The target is an HPt domain-containing protein from Paenibacillus: MDQTPIKVWVDEDIAELIPGYMERRRVDLVMISEALQVEDFEKIMVIGHSMKGSGGGYGFPFISEIGRELEGHVVLKNAEGIILCRDLLEYYIRHLDILVKPSER

The starting binder is a nanobody (VHH): EVQLVESGGGLVQPGGSLTLSCAASGFSVSNYNMAWYRQAPGKKRELVAGIWAEGVIIYMDSVKGRFTISRDNAKNSVYLQMNSLRAEDTAVYYCARSSSLTNLMRGEMDSWGQGTLVTVSS

Folding the sequences together gives this model.
């Protein structure tokens, strides 16, 4: 066992939405890389804003923090910072182990 | 005043174990991203393990499965448990903090400890 999974507990009421949410994040990895190659910082900003606004609500505050930092690097046109955010997102998604907890509602 | 004080280094045989401790003062370790870095003689300082404020943990490939980073908020401390030590692990080990996710990865940390020497030798 050479990897420690990142365990995240999510509410059962939203559990069915999580696979789609994560697939969109995997698409974001590709879109960030492609947009950076052509210096489409506006597209990267939209991606960062979407991650920042949605992560916490789906139970992934770390995704929100990556989005916030990605936006900051886009403002500065800091390509290295953008690449690090993409790499951190990829690592996070790859090592997630999502666990479902009963709703408290 | 922000301080990071490492301890627990020493001489150990290959295959041995050590636990490094980082006692923090002047801030709460629960609010910052924390990392262990190491620097071998003649080499660049390299990331060993990071623990972000949100609880995410990352290890570099060369130490995965052998090293464990942890945080004790009550003692305001960060630890690095090192098992199955190899000669290549010989280095000065540094505790460091960052408020930035990506600066932790770049080694552009807000504060560094003095370091503790780990020597792995037969």
């Amino acid at each position: 066992m050479d990897q420690t999974p990142i365990k995240v507990w999510v509410d059962e009421d939203i559990a069915e939405l999580i696979p789609g949410y994560m697939e969109r994040r995997r698409v974001d990895l590709v879109m960030i890389s492609e947009a950076l190659q052509v210096e489409d910082f506006e597209k990267i900003m939209v991606i960062g804003h979407s991650m920042k606004g949605s992560g916490g609500g789906y139970g992934f505050p770390f995704i929100s923090e990556i989005g916030r930092e990605l936006e900051g690097h886009v403002v500065l046109k800091n390509a290295e910072g953008i690449i690090l955010c993409r790499d951190l997102l990829e690592y996070y998604i790859r090592h997630l182990d999502i666990l479902v907890k009963p709703s408290e509602r | 005043e922000v301080q990071l004080v490492e301890s627990g280094g020493g001489l150990v045989q290959p295959g041995g174990s050590l636990t490094l401790s980082c006692a923090a003062s002047g801030f709460s370790v629960s609010n910052y991203n924390m990392a262990w870095y190491r620097q071998a003689p003649g080499k660049k300082r390299e990331l060993v393990a990071g623990i972000w404020a949100e609880g995410v943990i990352i290890y570099m490939d060369s130490v995965k499965g052998r090293f464990t980073i942890s945080r004790d908020n009550a003692k305001n401390s960060v630890y690095l448990q090192m098992n199955s030590l190899r000669a290549e692990d010989t280095a000065v080990y540094y505790c460091a903090r960052s408020s930035s996710l990506t600066n932790l990865m770049r080694g552009e940390m807000d504060s560094w400890g003095q370091g503790t020497l780990v020597t792995v030798s037969s």

The site is mostly helical. Target Phe62, Ile66, Leu84, Leu88, Tyr91 and Tyr92, with Ile6 from a strand, offer a largely nonpolar surface, accompanied by polar Glu65, Glu69, His73 and Glu80. The nanobody meets it with its CDR2 and CDR3 loops. Numbering runs sequentially along each chain, without an antibody scheme.

Structures and binding changes alike are computed, not measured in the lab. Each design is built on, and compared with, the best so far, called the incumbent.

## Design 1: Leu101 and Met105

On this prediction, Leu101 to Met with Met105 to Leu would make binding much stronger. In CDR3, Met101 keeps leucine's contacts with target Phe62, Glu65, Ile66 and Glu69, but not Leu88. Leu105 rests against target Leu84 and Leu88, where methionine only grazes Leu84. Fuller nonpolar packing may explain the gain, though neither change can be credited alone. Both carry forward.

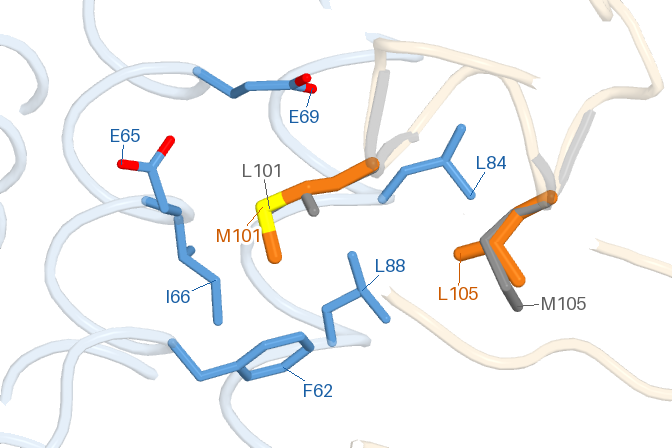
Leu101 to Met and Met105 to Leu, with old side chains gray, new ones orange, and target residues, including Phe62, Glu69, Leu84 and Leu88, blue. The close-ups each come from a single predicted structure, whose polar contacts are dashed; only those that persist from model to model count as bonds in the text.

## Design 2: Tyr59

Once Tyr59 to Asn is introduced, the predicted interaction strengthens. Neither residue at this CDR2 position touches the target consistently. Binder Arg106 gains packing against target Glu80, but the contacts offer no direct explanation. Asn59 joins the incumbent.

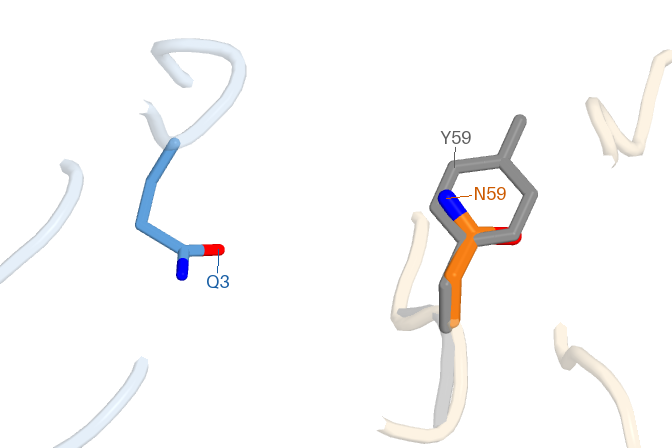
Tyr59 to Asn, with target Gln3.

## Design 3: Ile57 and Arg106

Two changes are made: Ile57 to Val and Arg106 to His. The computed outcome is a steep decline. In CDR2, Val57 turns a glancing contact with target Tyr91 into a backbone hydrogen bond. In CDR3, histidine keeps target Leu84 but loses arginine's packing and salt bridge with Glu80. That loss is the likelier cause, histidine being shorter and mostly uncharged.

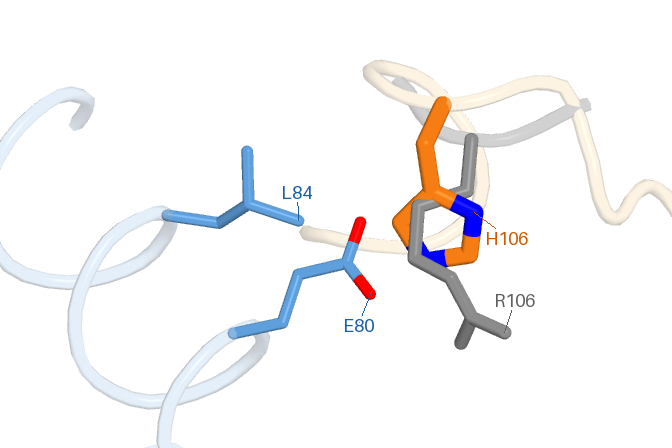
Arg106 to His, with target Glu80 and Leu84.

## Design 4: Thr102

With Thr102 to Val, modelled binding suffers. Valine preserves this CDR3 residue's shape and its backbone hydrogen bond to target Glu69, but lacks the hydroxyl that bonds to Glu69 and His73. Binder Trp52 and Leu105 also lose their packing on target Leu88. Shape alone appears insufficient here.

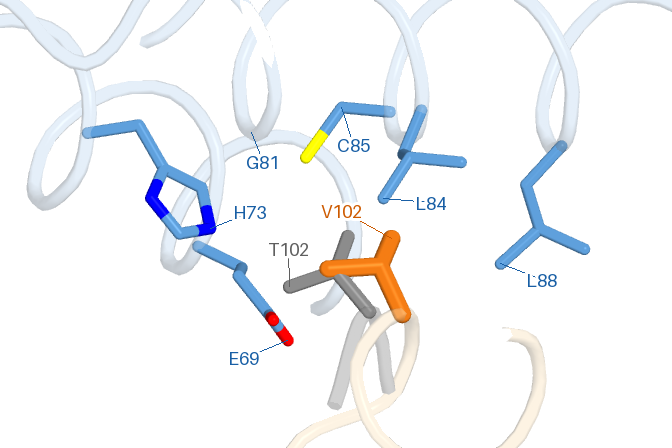
Thr102 to Val, with target Glu69, His73, Leu84 and Cys85.

## Design 5: Met101

The Met101 to Phe variant's engagement with the target is expected to fade sharply. Methionine lies among target Phe62, Glu65, Ile66 and Glu69, whereas the variant cannot be placed reliably. A rigid ring may not fit where a flexible chain does.

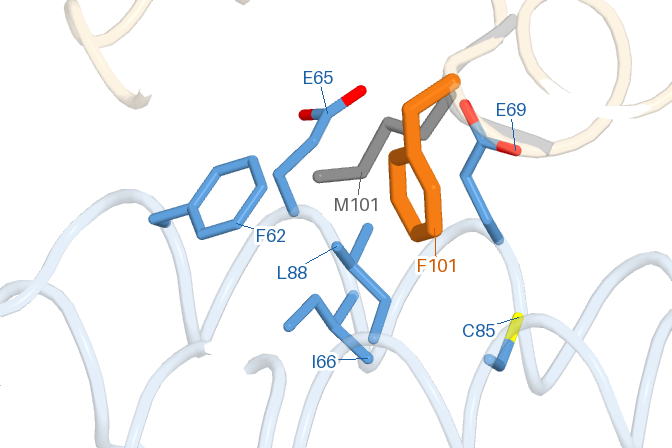
Met101 to Phe, with target Phe62, Glu65, Ile66 and Glu69.

## Design 6: Thr102

On this prediction, Thr102 to Arg would make binding much weaker. No dependable arrangement of the complex emerges. Although arginine could complement target Glu69 in charge, it is probably too long for threonine's niche beside His73, Leu84 and Cys85.

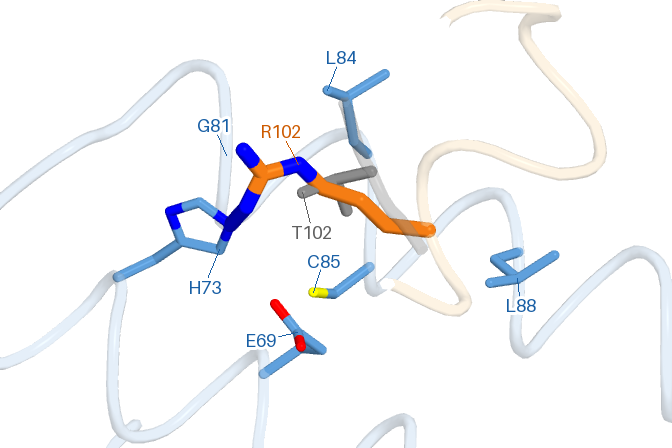
Thr102 to Arg, with target Glu69, His73, Leu84 and Cys85.

## Design 7: Thr102

Once Thr102 to Gln is introduced, the computed interaction weakens greatly, and the binder's placement becomes uncertain. Glutamine can form hydrogen bonds, but its polar group may sit too far from the backbone to reproduce threonine's bonds to target Glu69 and His73.

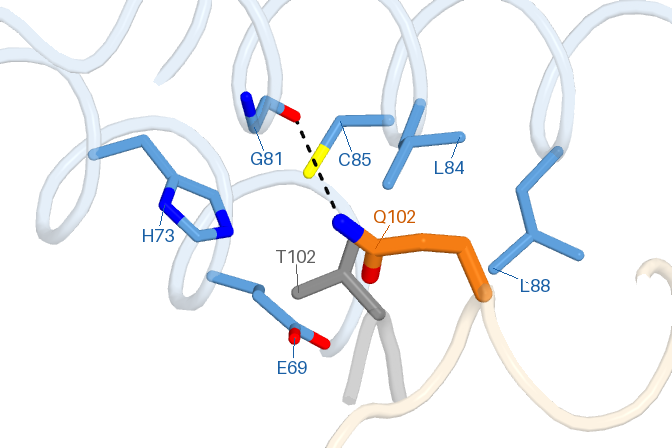
Thr102 to Gln, with target Glu69, His73, Leu84 and Cys85.

## Design 8: Ile58 and Arg106

The binder receives Ile58 to Glu and Arg106 to Leu. The predicted outcome is a large decline, with no trustworthy geometry. Glutamate puts a charge where CDR2 lies against target Tyr91, and leucine cannot form arginine's salt bridge to target Glu80. Either could be responsible.

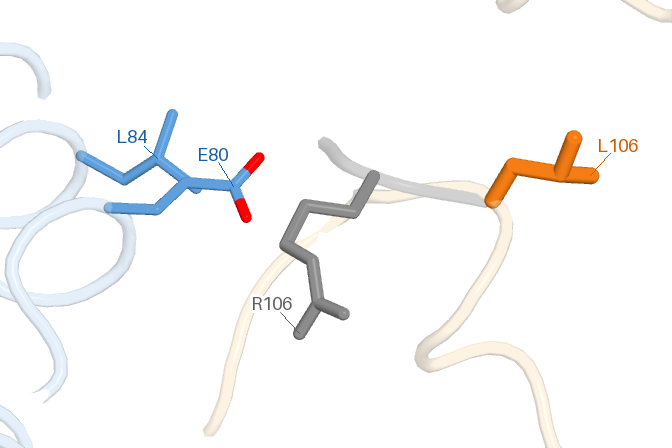
Arg106 to Leu, laid onto the earlier design's pose, with target Glu80 and Leu84.

## Design 9: Trp52

With Trp52 to Phe, modelled binding improves. Both rings at this CDR2 position contact target Phe62 and Leu88, and binder Thr102 now also packs against target His73. The smaller ring may let the loops settle more snugly while preserving aromatic contact. Phe52 joins the incumbent.

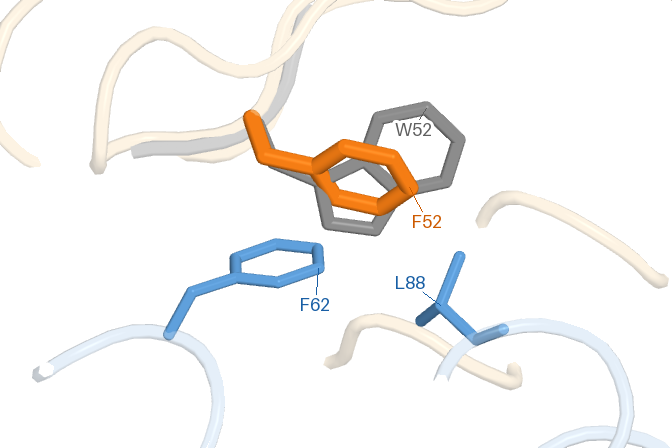
Trp52 to Phe, with target Phe62 and Leu88.

## Design 10: Glu54 and Val56

For the variant with Glu54 to Trp and Val56 to Tyr, predicted engagement fades sharply. Trp54 removes a like charge near target Glu65 and keeps Phe62, but trades Pro61 for Ile6 and Tyr92, both partners of binder Val56. Tyr56 retains target Ile6 and exchanges Phe62 and Tyr92 for Tyr91. Meanwhile, Tyr91 loses its hydrogen bond to binder Ile57's backbone and its packing with Ile58. The two large rings seem to disrupt the seating of CDR2.

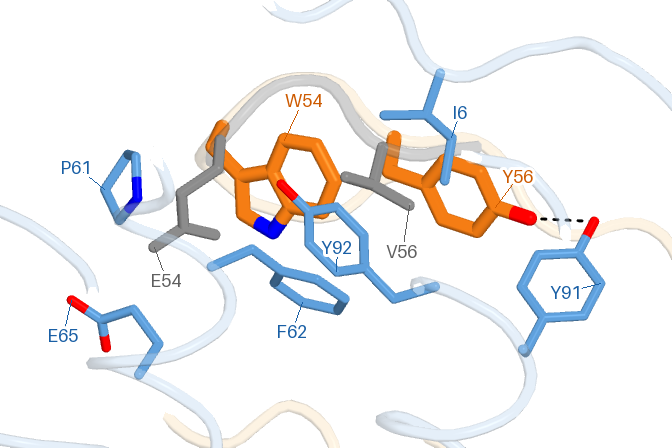
Glu54 to Trp and Val56 to Tyr, with target Ile6, Phe62, Tyr91 and Tyr92.

## Design 11: Leu105

On this prediction, Leu105 to Phe would make binding weaker. Both side chains meet target Leu84 and Leu88, so the contacts leave the decline unexplained. A branched aliphatic chain may simply fit these leucines better than a flat ring.

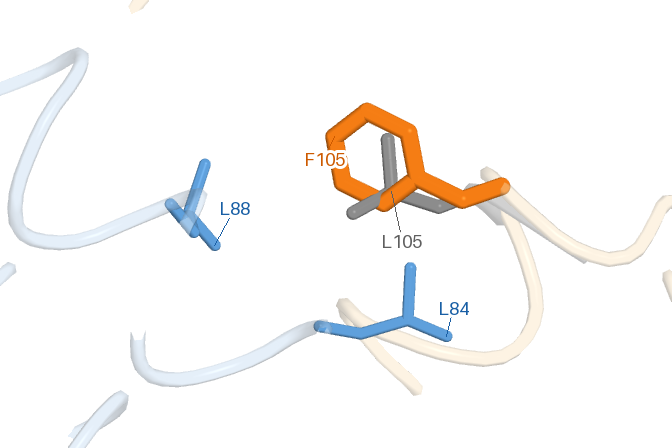
Leu105 to Phe, with target Leu84 and Leu88.

## Design 12: Val56 and Thr102

Once Val56 to Trp and Thr102 to Arg are introduced, the modelled interaction weakens greatly, leaving no well-defined complex. Arg102, already costly alone in an earlier incumbent, could account for this. Tryptophan may also crowd valine's place against target Ile6, Phe62 and Tyr92.

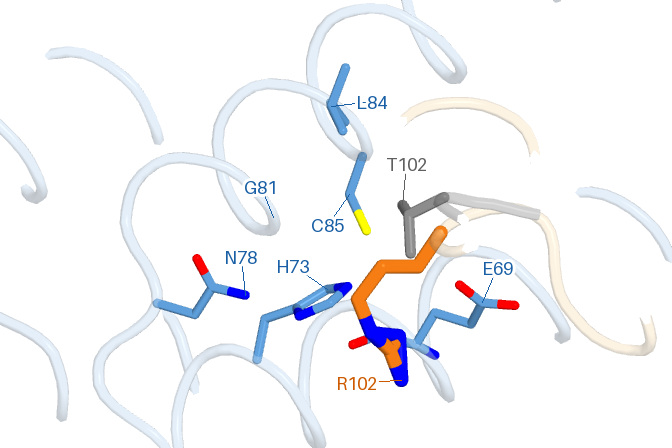
Thr102 to Arg, laid onto the earlier design's pose, with target Glu69, His73 and Leu84.

## Design 13: Ile57

One change is made: Ile57 to Met. Predicted binding is essentially unchanged. Both residues hydrogen-bond to target Tyr91 through the backbone, which plausibly leaves the side chain some freedom. The incumbent keeps Ile57.

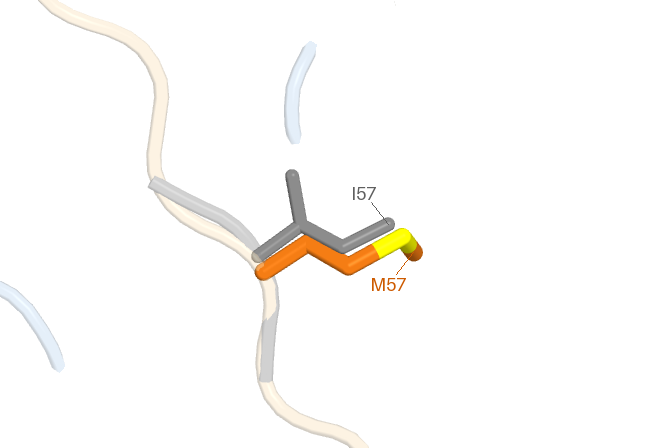
Ile57 to Met, with no target residue near enough to be drawn.

## Design 14: Phe52 and Arg106

With Phe52 to Tyr and Arg106 to Tyr, computed binding suffers badly. Tyr52 still meets target Phe62 and Leu88. Tyr106 retains packing with target Glu80 and Leu84, but exchanges the salt bridge for a hydrogen bond to the Gly81 backbone. The cost may lie in the lost charge, in Tyr52's hydroxyl near nonpolar partners, or in both.

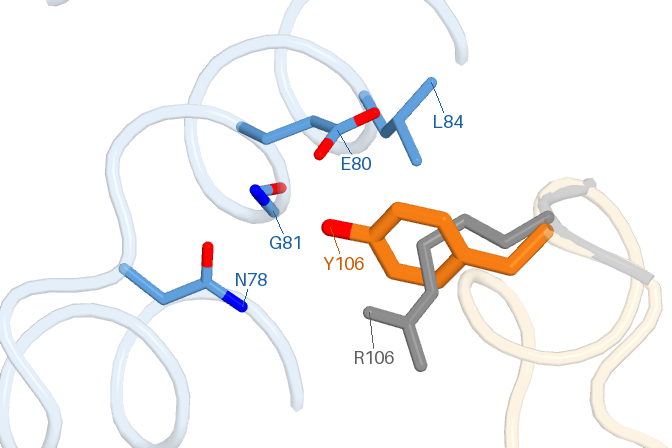
Arg106 to Tyr, with target Glu80, Gly81 and Leu84.

## Design 15: Ser100 and Met101

For the variant with Ser100 to Arg and Met101 to Ile, engagement is expected to fall steeply. Arg100 leans on target Glu69 without serine's hydrogen bond or a salt bridge to replace it. Ile101 loses target Phe62 while keeping methionine's other partners, which in this incumbent include Leu88. Either loss could loosen CDR3.

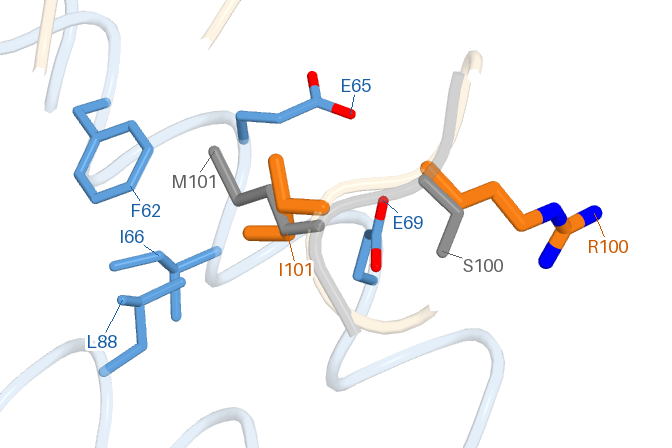
Ser100 to Arg and Met101 to Ile, with target Phe62, Glu69 and Leu88.

## Design 16: Thr102

On this prediction, Thr102 to Phe would make binding far weaker. The variant has no reliable placement from which to read contacts. Phenylalanine lacks the hydroxyl that serves target Glu69 and His73, and probably overfills the space beside Leu84.

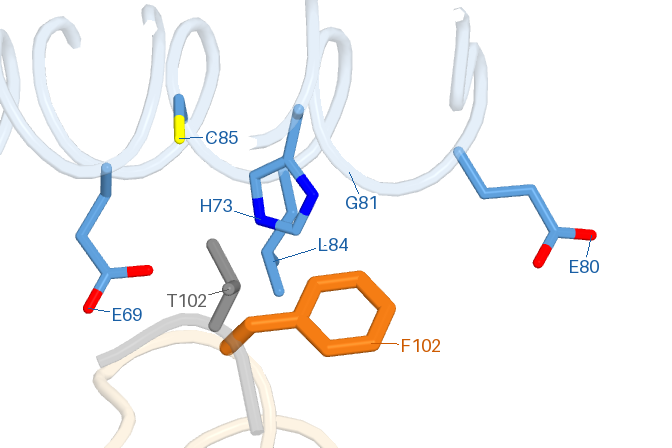
Thr102 to Phe, with target Glu69, His73 and Leu84.

## Design 17: Phe52 and Val56

Once Phe52 to His and Val56 to Ile are introduced, the predicted interaction weakens greatly, and the bound geometry is unresolved. Both original residues touch target Phe62. A more polar ring and an extra carbon could each disturb this nonpolar cluster, but their effects cannot be separated.

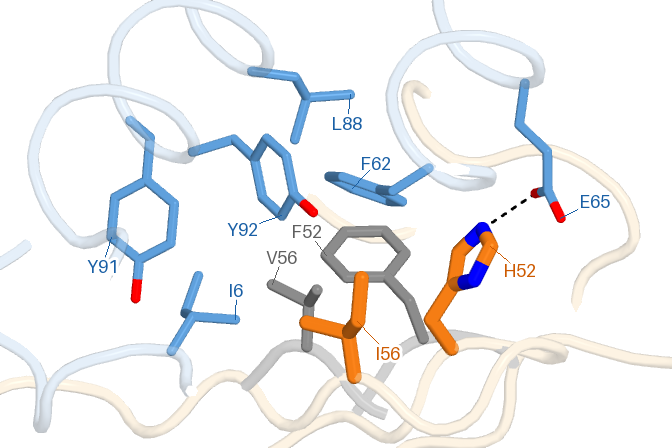
Phe52 to His and Val56 to Ile, with target Ile6, Phe62, Leu88 and Tyr92.

## What the target favors

Design 9 is the best overall, with a confidently modelled interface and predicted binding far above the start's. It carries Trp52 to Phe, Tyr59 to Asn, Leu101 to Met and Met105 to Leu.

Its sequence is: EVQLVESGGGLVQPGGSLTLSCAASGFSVSNYNMAWYRQAPGKKRELVAGIFAEGVIINMDSVKGRFTISRDNAKNSVYLQMNSLRAEDTAVYYCARSSSMTNLLRGEMDSWGQGTLVTVSS

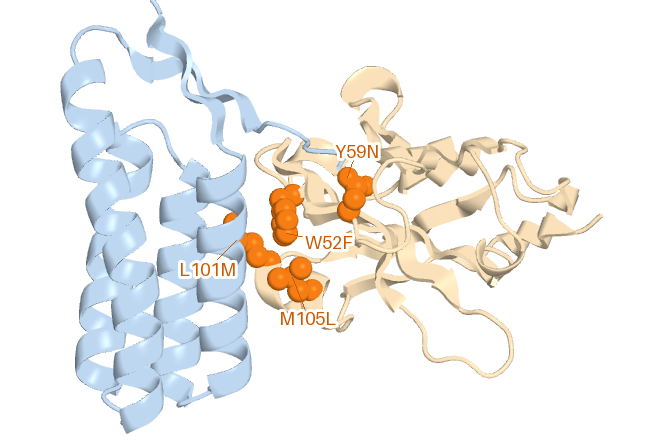
The whole final complex, with the target pale blue, the binder pale orange, and side chains that differ from the start as orange spheres.

In CDR3, the predictions favor small hydroxyl-bearing residues facing target Glu69. The evidence is strongest at binder position 102, where similarly sized valine costs less than any larger replacement but still trails threonine. They also favor flexible Met101 against target Phe62 and Ile66, and aliphatic Leu105 against target Leu84 and Leu88. Binder Ser100 and the salt bridge from Arg106 to target Glu80 appear worth keeping, though both are tested only in paired changes.

In CDR2, they favor phenylalanine at 52 and, less certainly, compact Val56 and nonpolar Ile58 against the target's aromatic residues. Position 57 tolerates methionine, and Asn59 helps without a steady contact. The changes to avoid are added bulk at 102, phenylalanine at 101 or 105, paired large rings at 54 and 56, and probably loss of the positive charge at 106.